The starting design is an antibody Fv against a helix-turn-helix domain-containing protein from Streptomyces. Its VH loops rest mostly nonpolar side chains on the target, while its VL loops meet a set of largely charged helical residues. All structures and outcomes here are computed rather than measured, and may be mistaken.

Target: MSREDENSENEERTVEQLIAEAEALRKRPSAPAEDLPTPEERKRVRKAYGLTQDGLAKLLKVHRITVSAWERGQYDPTGKSRDDYLVLFAHMKKEIGEEGAEA

Starting design: VH: QVQLVQSGAEVKKPGASVKVSCKVSGYPFNGLYIHWVRQAPGKGLEWMGGFIPVLNIPIYAQKFQGRVTMTEDTSTDTAYMELSSLRSEDTAVYYCATEDVKPTDDGREDPWGRGTLVTVSS VL: QSALTQPPSASGSPGQSVTISCTGTSSDVEDYNYVSWYQQHPGKAPKLMIYEDSKRASGVPDRFSGSKSGNTASLTVSGLQAEDEADYYCSSSDENTDETVFGTGTKVTVL

The predicted pose of the binder on its target:
Amino acid sequence: MSREDENSENEERTVEQLIAEAEALRKRPSAPAEDLPTPEERKRVRKAYGLTQDGLAKLLKVHRITVSAWERGQYDPTGKSRDDYLVLFAHMKKEIGEEGAEA
Amino acid sequence: QVQLVQSGAEVKKPGASVKVSCKVSGYPFNGLYIHWVRQAPGKGLEWMGGFIPVLNIPIYAQKFQGRVTMTEDTSTDTAYMELSSLRSEDTAVYYCATEDVKPTDDGREDPWGRGTLVTVSS
Amino acid sequence: QSALTQPPSASGSPGQSVTISCTGTSSDVEDYNYVSWYQQHPGKAPKLMIYEDSKRASGVPDRFSGSKSGNTASLTVSGLQAEDEADYYCSSSDENTDETVFGTGTKVTVL
């Protein structure tokens, strides 16, 4: 499946989607902020990758202002947003030639 | 219908404070991004700050940092904006607004309050 | 701090088209976050017309269209009608300050 350009988060939830959400919650890591990049790194890597705050917010299904808060260091991503963010951050870092040990 | 009902017009003296309220009805309050925009007479729109959805943490425009306080009361579905140390150039219509509201129809709607005129006269 | 520059006025006859530009002053518009367009009639609050550069808001007729190319976002109003006479503002977010910014505004007159 492509990048889910027809992702239906704002459509009626199917049984399959409900089960997937339950599985995500069951496996959610509880590790502290050890794996999170610093606020400065969050902004630098995103900008170097070429993704706007709106673009990142759309992918993570949060408001742009939330991404701004993460990049200002006012708040850290938590829960599912943290997990998804770390996957995206690792991808962005790889694409700009800075493969790290952590996602 | 989504409605943002703002408090009434105010007349203030320089150095005073004003607190404008914005009650949301017709749409769930939790998780809304509510922000404040002002418009001086005959001038354009100026963003003052907003309230991070779900987290209930305000972010202020640099120009107003130190003079503005934004709060929310989820028990009454009401947002507040307080501006202190008023000057004559603070005379403006103050709007509360939301973003990314999806009523029963397809598409996005960004409802705005009707505005609150604050006049600062010496 | 940053402003989005718009022409102060634009006009057209009924049935014609008007295009309003919105140009960033401190950074490339392609580096901007999404551009929105608002319509404001006298004495009224702004109403969202276009979001995410080119998507029409709820209830907005298809004669309103948005686009972005290079350092400029554009709003086109085709098939001009009398009720289109209003002020129009673009809006985006400044990546340097993380603040929402509005354009300088364009008064559209229907001749």

Numbering is sequential along each chain, not by an antibody scheme. Antibody residues are marked VH or VL, and unmarked residues belong to the target.

## Mutant 1: VL Y34H

VL Tyr34, in CDR-L1, lies against Asp54 and hydrogen-bonds to it through the backbone. Under Y34H, the interface is predicted to become weaker. The mutant has no reliable pose, so contacts cannot explain the loss, and the starting design remains the working design.

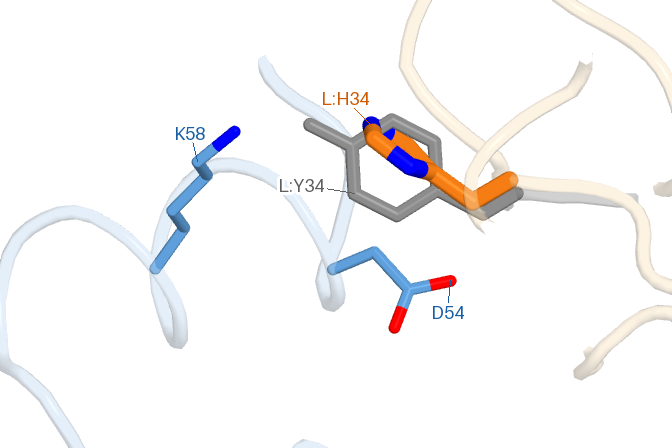
VL Y34H beside Asp54 and Lys58, with the old side chain gray, the new one orange and target residues blue. Each close-up shows one of several predicted models, with close polar atoms joined by dashes; the text counts only contacts that most of the models share.

## Mutant 2: VH I52F/D100E

VH Ile52, in CDR-H2, rests on Ile65, while VH Asp100, in CDR-H3, has no lasting contact. Relative to the working design, I52F/D100E makes the predicted interaction stronger, and both mutations are kept.

The phenylalanine still meets Ile65, and the glutamate only grazes Arg3, Glu4 and His63. In a shifted pose, Arg64 trades its hydrogen bond with VL Ser93 for a salt bridge with VL Asp98. The ring may cover Ile65 better, but this mutant cannot apportion the credit.

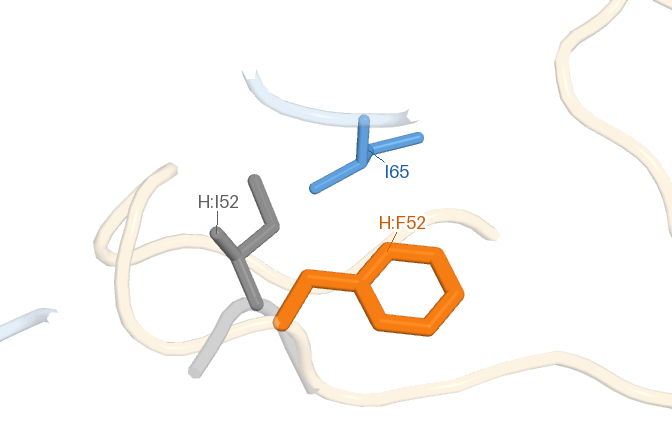
VH I52F beside Ile65.

## Mutant 3: VL E30I/S93G

VL Glu30, in CDR-L1, brushes Thr52, and VL Ser93, in CDR-L3, sits against Arg64. The model says E30I/S93G weakens the interface, and the pair is dropped.

The isoleucine finds no steady partner, the glycine hardly reaches Arg64, and the bridge from VL Asp98 to Arg64 is lost. Poorer support for that arginine is a plausible cause, although either mutation could be responsible.

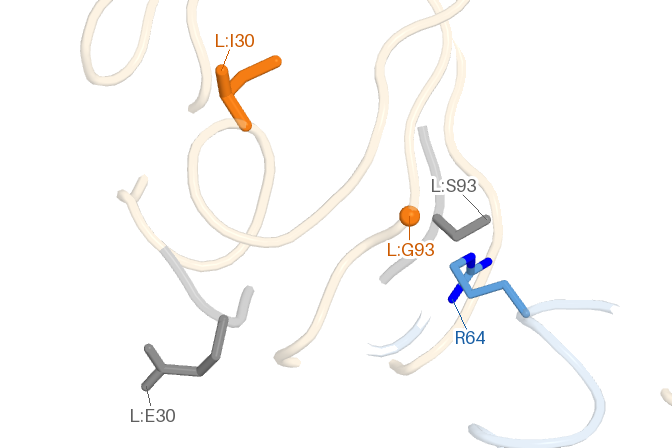
VL E30I/S93G, shown with Arg64.

## Mutant 4: VH K102Y

VH Lys102, in CDR-H3, makes only glancing contact with Glu4. Following K102Y, predicted binding is enhanced, and the mutation joins the working design.

The tyrosine lies against Glu4 and Asn7. As the pose adjusts, VH Phe52 reaches His63, VL Asn33 meets Arg64, and VL Glu95 pairs with Lys43. The benefit may come from the ring's broader surface, from these distant gains, or from both.

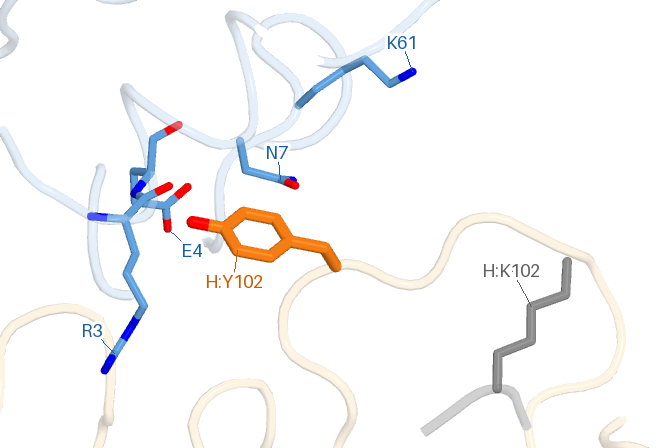
VH K102Y with Arg3, Glu4, Asn7 and Lys61.

## Mutant 5: VL Y34T

VL Tyr34 still rests on Asp54 and bonds to it through the backbone. Computed binding by the Y34T mutant trails that of the working design, so the tyrosine stays.

Threonine preserves these contacts in a shifted pose and even adds a hydrogen bond to Asp54. The contacts do not explain the loss, though the histidine and threonine results together suggest that tyrosine's larger ring matters.

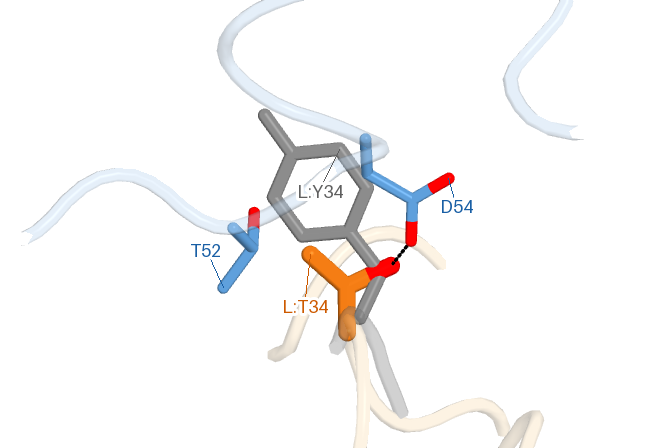
VL Y34T beside Thr52 and Asp54.

## Mutant 6: VL D98A

VL Asp98, in CDR-L3, forms salt bridges with Arg64 and Arg72, hydrogen-bonds to Ser68 and touches Ile65. Under D98A, the interface is expected to become weaker, and the aspartate is retained.

Alanine merely skims Ile65, Ser68 and Arg72. Arg64 turns to VH Glu99 and VL Ser93, but these bonds apparently cannot make up for the missing polar side chain.

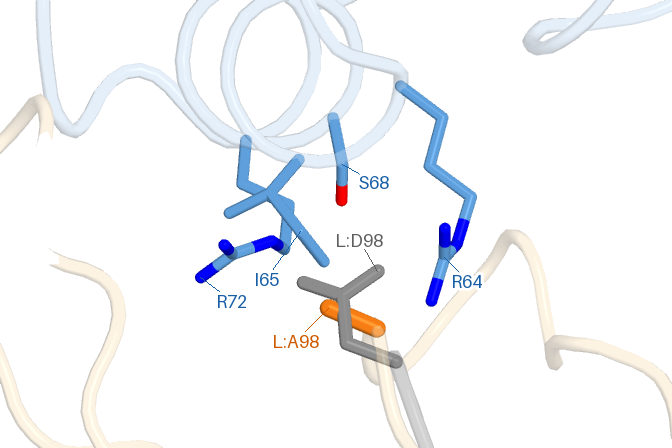
VL D98A with Arg64, Ile65, Ser68 and Arg72.

## Mutant 7: VL D98G

Glycine now replaces the same aspartate between Arg64, Ser68 and Arg72. Relative to the working design, D98G makes the modelled interaction far weaker, and it is discarded.

The glycine offers only a backbone hydrogen bond to Arg64, and VH Leu55 slips from Tyr75 to Thr66. Lost side-chain bonding, perhaps compounded by a more flexible loop, probably accounts for the large penalty.

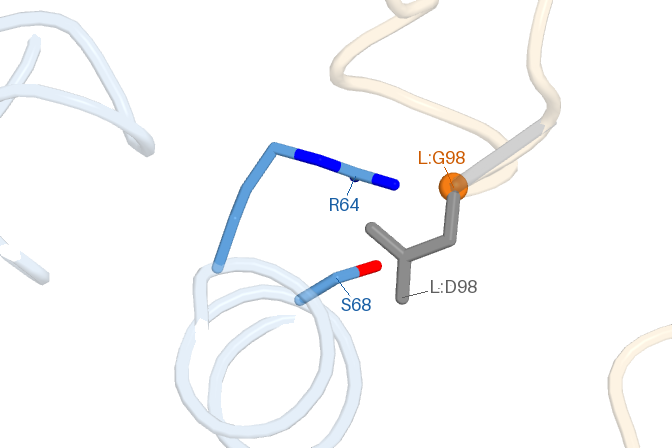
VL D98G beside Arg64 and Ser68.

## Mutant 8: VH F52L

VH Phe52 spans His63 and Ile65. The model says F52L weakens the interface, so phenylalanine remains.

Leucine holds Ile65 but loses His63, and in the altered pose VH Ile59 leaves Ile65 as VH Tyr33 moves onto it. A flat aromatic ring seems to fit this patch better than a branched aliphatic group.

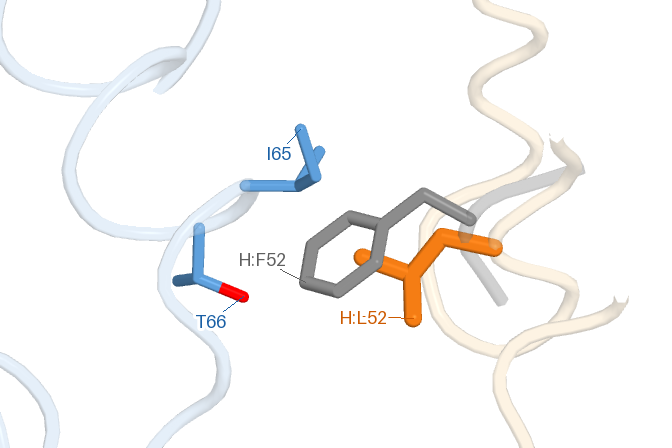
VH F52L beside Ile65 and Thr66.

## Mutant 9: VH P58R

VH Pro58, in CDR-H2, has no persistent target contact in the working design. Following P58R, computed binding is enhanced, and the mutation is carried forward.

The arginine has no steady partner either. The pose shifts, however: VH Leu55 gains contact with Thr66 and a backbone hydrogen bond to Tyr75, while VH Tyr33 replaces VH Ile59 against Ile65. The effect is probably indirect, perhaps because removing proline's backbone constraint lets the loop settle differently.

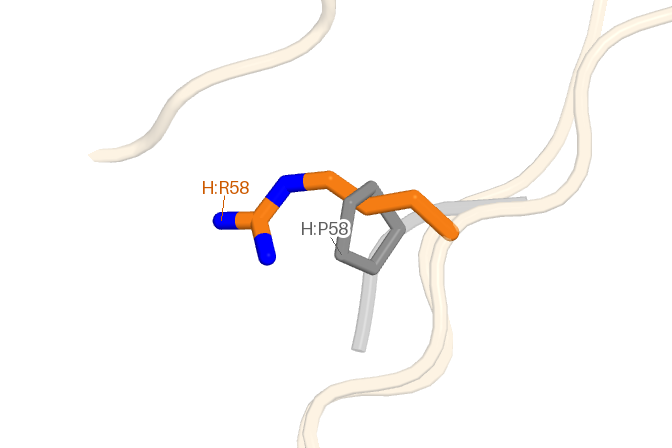
VH P58R, with no target residue near enough to draw.

## Mutant 10: VH F52I/Y102K

This pair restores two starting residues. VH Phe52 covers His63 and Ile65, while VH Tyr102 now only brushes Lys61 and Val62. Predicted binding by the F52I/Y102K mutant falls far behind that of the working design, and neither reversion is kept.

Isoleucine meets only Ile65, and lysine makes no lasting contact. Lys47 also loses its salt bridges with VL Asp31 and VL Glu95. The result fits the earlier preference for aromatic residues at both positions, without separating their contributions.

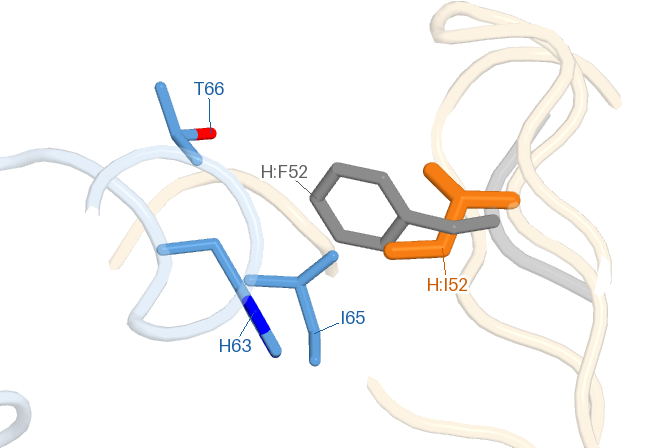
VH F52I with His63, Ile65 and Thr66.

## Mutant 11: VL D98N

An amide replaces the carboxylate of VL Asp98, the residue engaging Arg64, Ile65, Ser68 and Arg72. Under D98N, the predicted interface becomes neither clearly stronger nor weaker, and the working design keeps aspartate.

Asparagine hydrogen-bonds to Arg64 and Ser68 and lies against Arg72. Set beside alanine and glycine, it suggests that size and hydrogen bonding matter more here than negative charge.

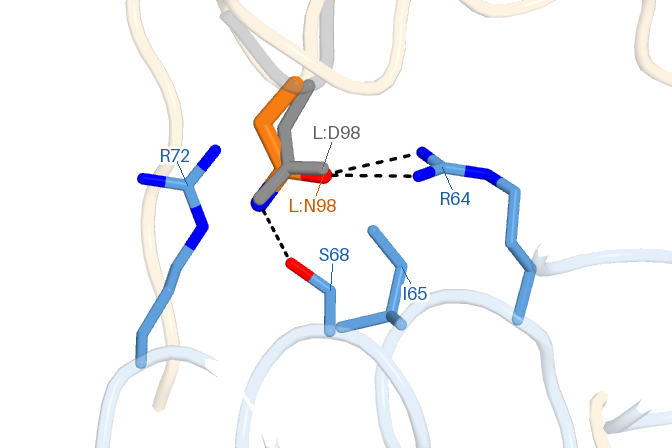
VL D98N with Arg64, Ile65, Ser68 and Arg72.

## Mutant 12: VH F52I/V101Y

VH Phe52 contacts His63 and Ile65, and VH Val101, in CDR-H3, just reaches His63. Relative to the working design, F52I/V101Y makes the computed interaction much weaker, and the pair is set aside.

The new tyrosine rests on His63 and hydrogen-bonds to Thr66, but the isoleucine lacks contact with His63, and VH Leu55 leaves Thr66. Losing the phenylalanine is a likely contributor, while the effect of V101Y alone is unknown.

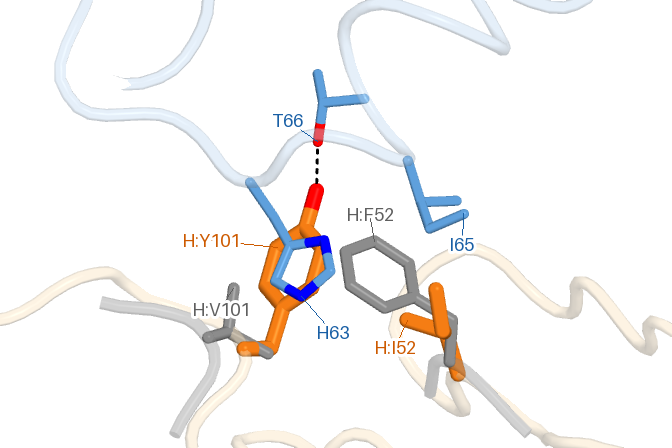
VH F52I/V101Y with His63, Ile65 and Thr66.

## Mutant 13: VL N96S

VL Asn96, in CDR-L3, makes a backbone hydrogen bond to Arg72. The model says N96S leaves the interface about as strong as before, and it is not adopted. Serine makes the same bond, presumably because a main-chain contact asks little of the side chain.

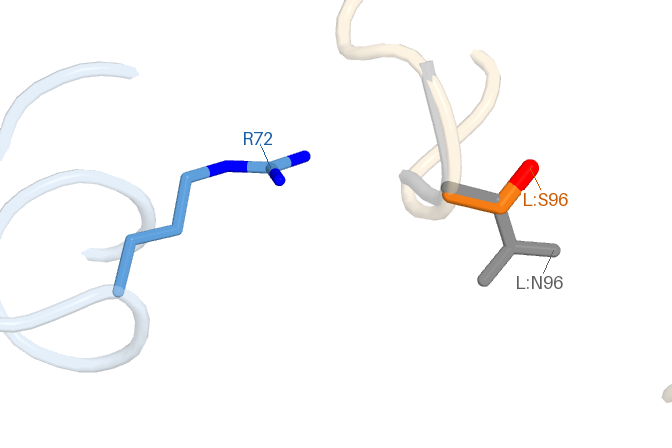
VL N96S beside Arg72.

## Mutant 14: VH E99W

VH Glu99, in CDR-H3, hydrogen-bonds to His63. Following E99W, predicted binding is sharply reduced, so glutamate stays. Tryptophan makes no stable target contact. The lost bond probably matters, and the bulky indole may also be hard to accommodate.

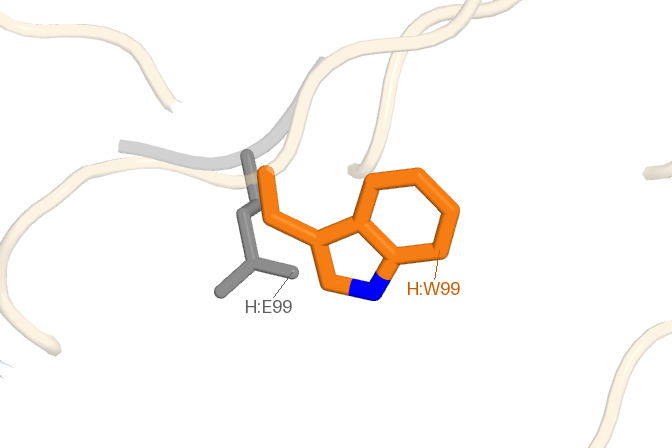
VH E99W, with no target residue close enough to show.

## Mutant 15: VL N96K

Lysine brings a positive charge to the site of VL Asn96, whose backbone bonds to Arg72. Modelled binding by the N96K mutant resembles that of the working design, which is left unchanged. The backbone bond survives, again suggesting that the side chain matters little.

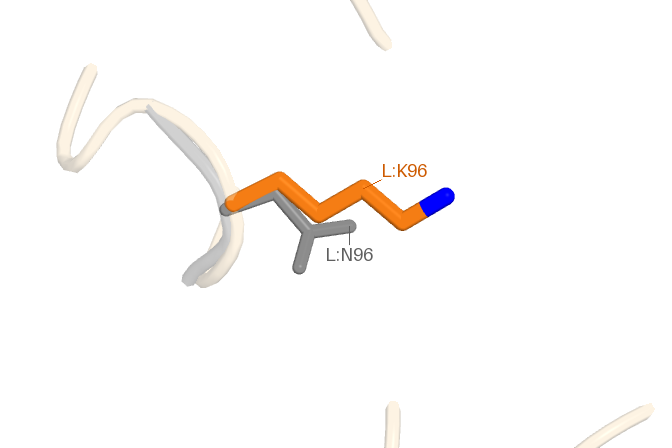
VL N96K, with no target residue within drawing range.

## The resulting design

The best design overall is mutant 9, which carries VH I52F/P58R/D100E/K102Y and an unchanged VL. It is predicted to bind far better than the starting design, with a confidently modelled interface.

Final design: VH: QVQLVQSGAEVKKPGASVKVSCKVSGYPFNGLYIHWVRQAPGKGLEWMGGFFPVLNIRIYAQKFQGRVTMTEDTSTDTAYMELSSLRSEDTAVYYCATEEVYPTDDGREDPWGRGTLVTVSS VL: QSALTQPPSASGSPGQSVTISCTGTSSDVEDYNYVSWYQQHPGKAPKLMIYEDSKRASGVPDRFSGSKSGNTASLTVSGLQAEDEADYYCSSSDENTDETVFGTGTKVTVL

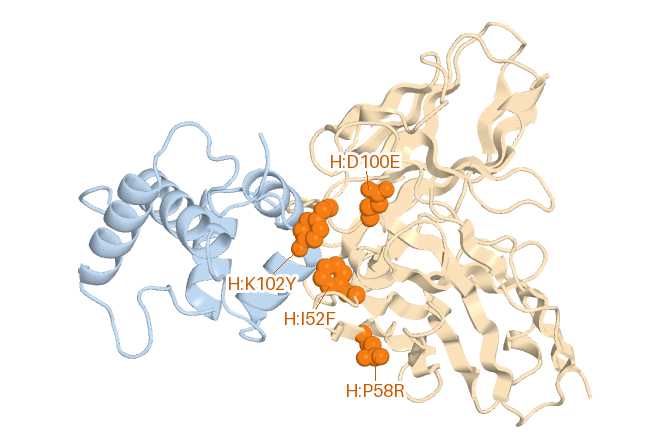
The final complex, with the target pale blue, the antibody pale orange and the side chains that differ from the start as orange spheres.

On VH, the predictions favor aromatic cover for His63 and Ile65, supplied by VH Phe52 alongside VH Tyr33, and a hydrogen bond to His63 from VH Glu99. They also prefer tyrosine to lysine at VH 102 and arginine to proline at VH 58, possibly through effects on the pose.

On VL, they favor tyrosine at VL 34 against Asp54, and a compact hydrogen-bonding residue, aspartate or asparagine, at VL 98 among Arg64, Ser68 and Arg72. VL Asp31, VL Glu52 and VL Glu95 pair with basic target residues, though their importance is untested. VL 96 bonds through its backbone and tolerates serine or lysine.

The changes they disfavor are aliphatic replacements at VH 52, tryptophan at VH 99, histidine or threonine at VL 34, the VL E30I/S93G pair, and alanine or especially glycine at VL 98.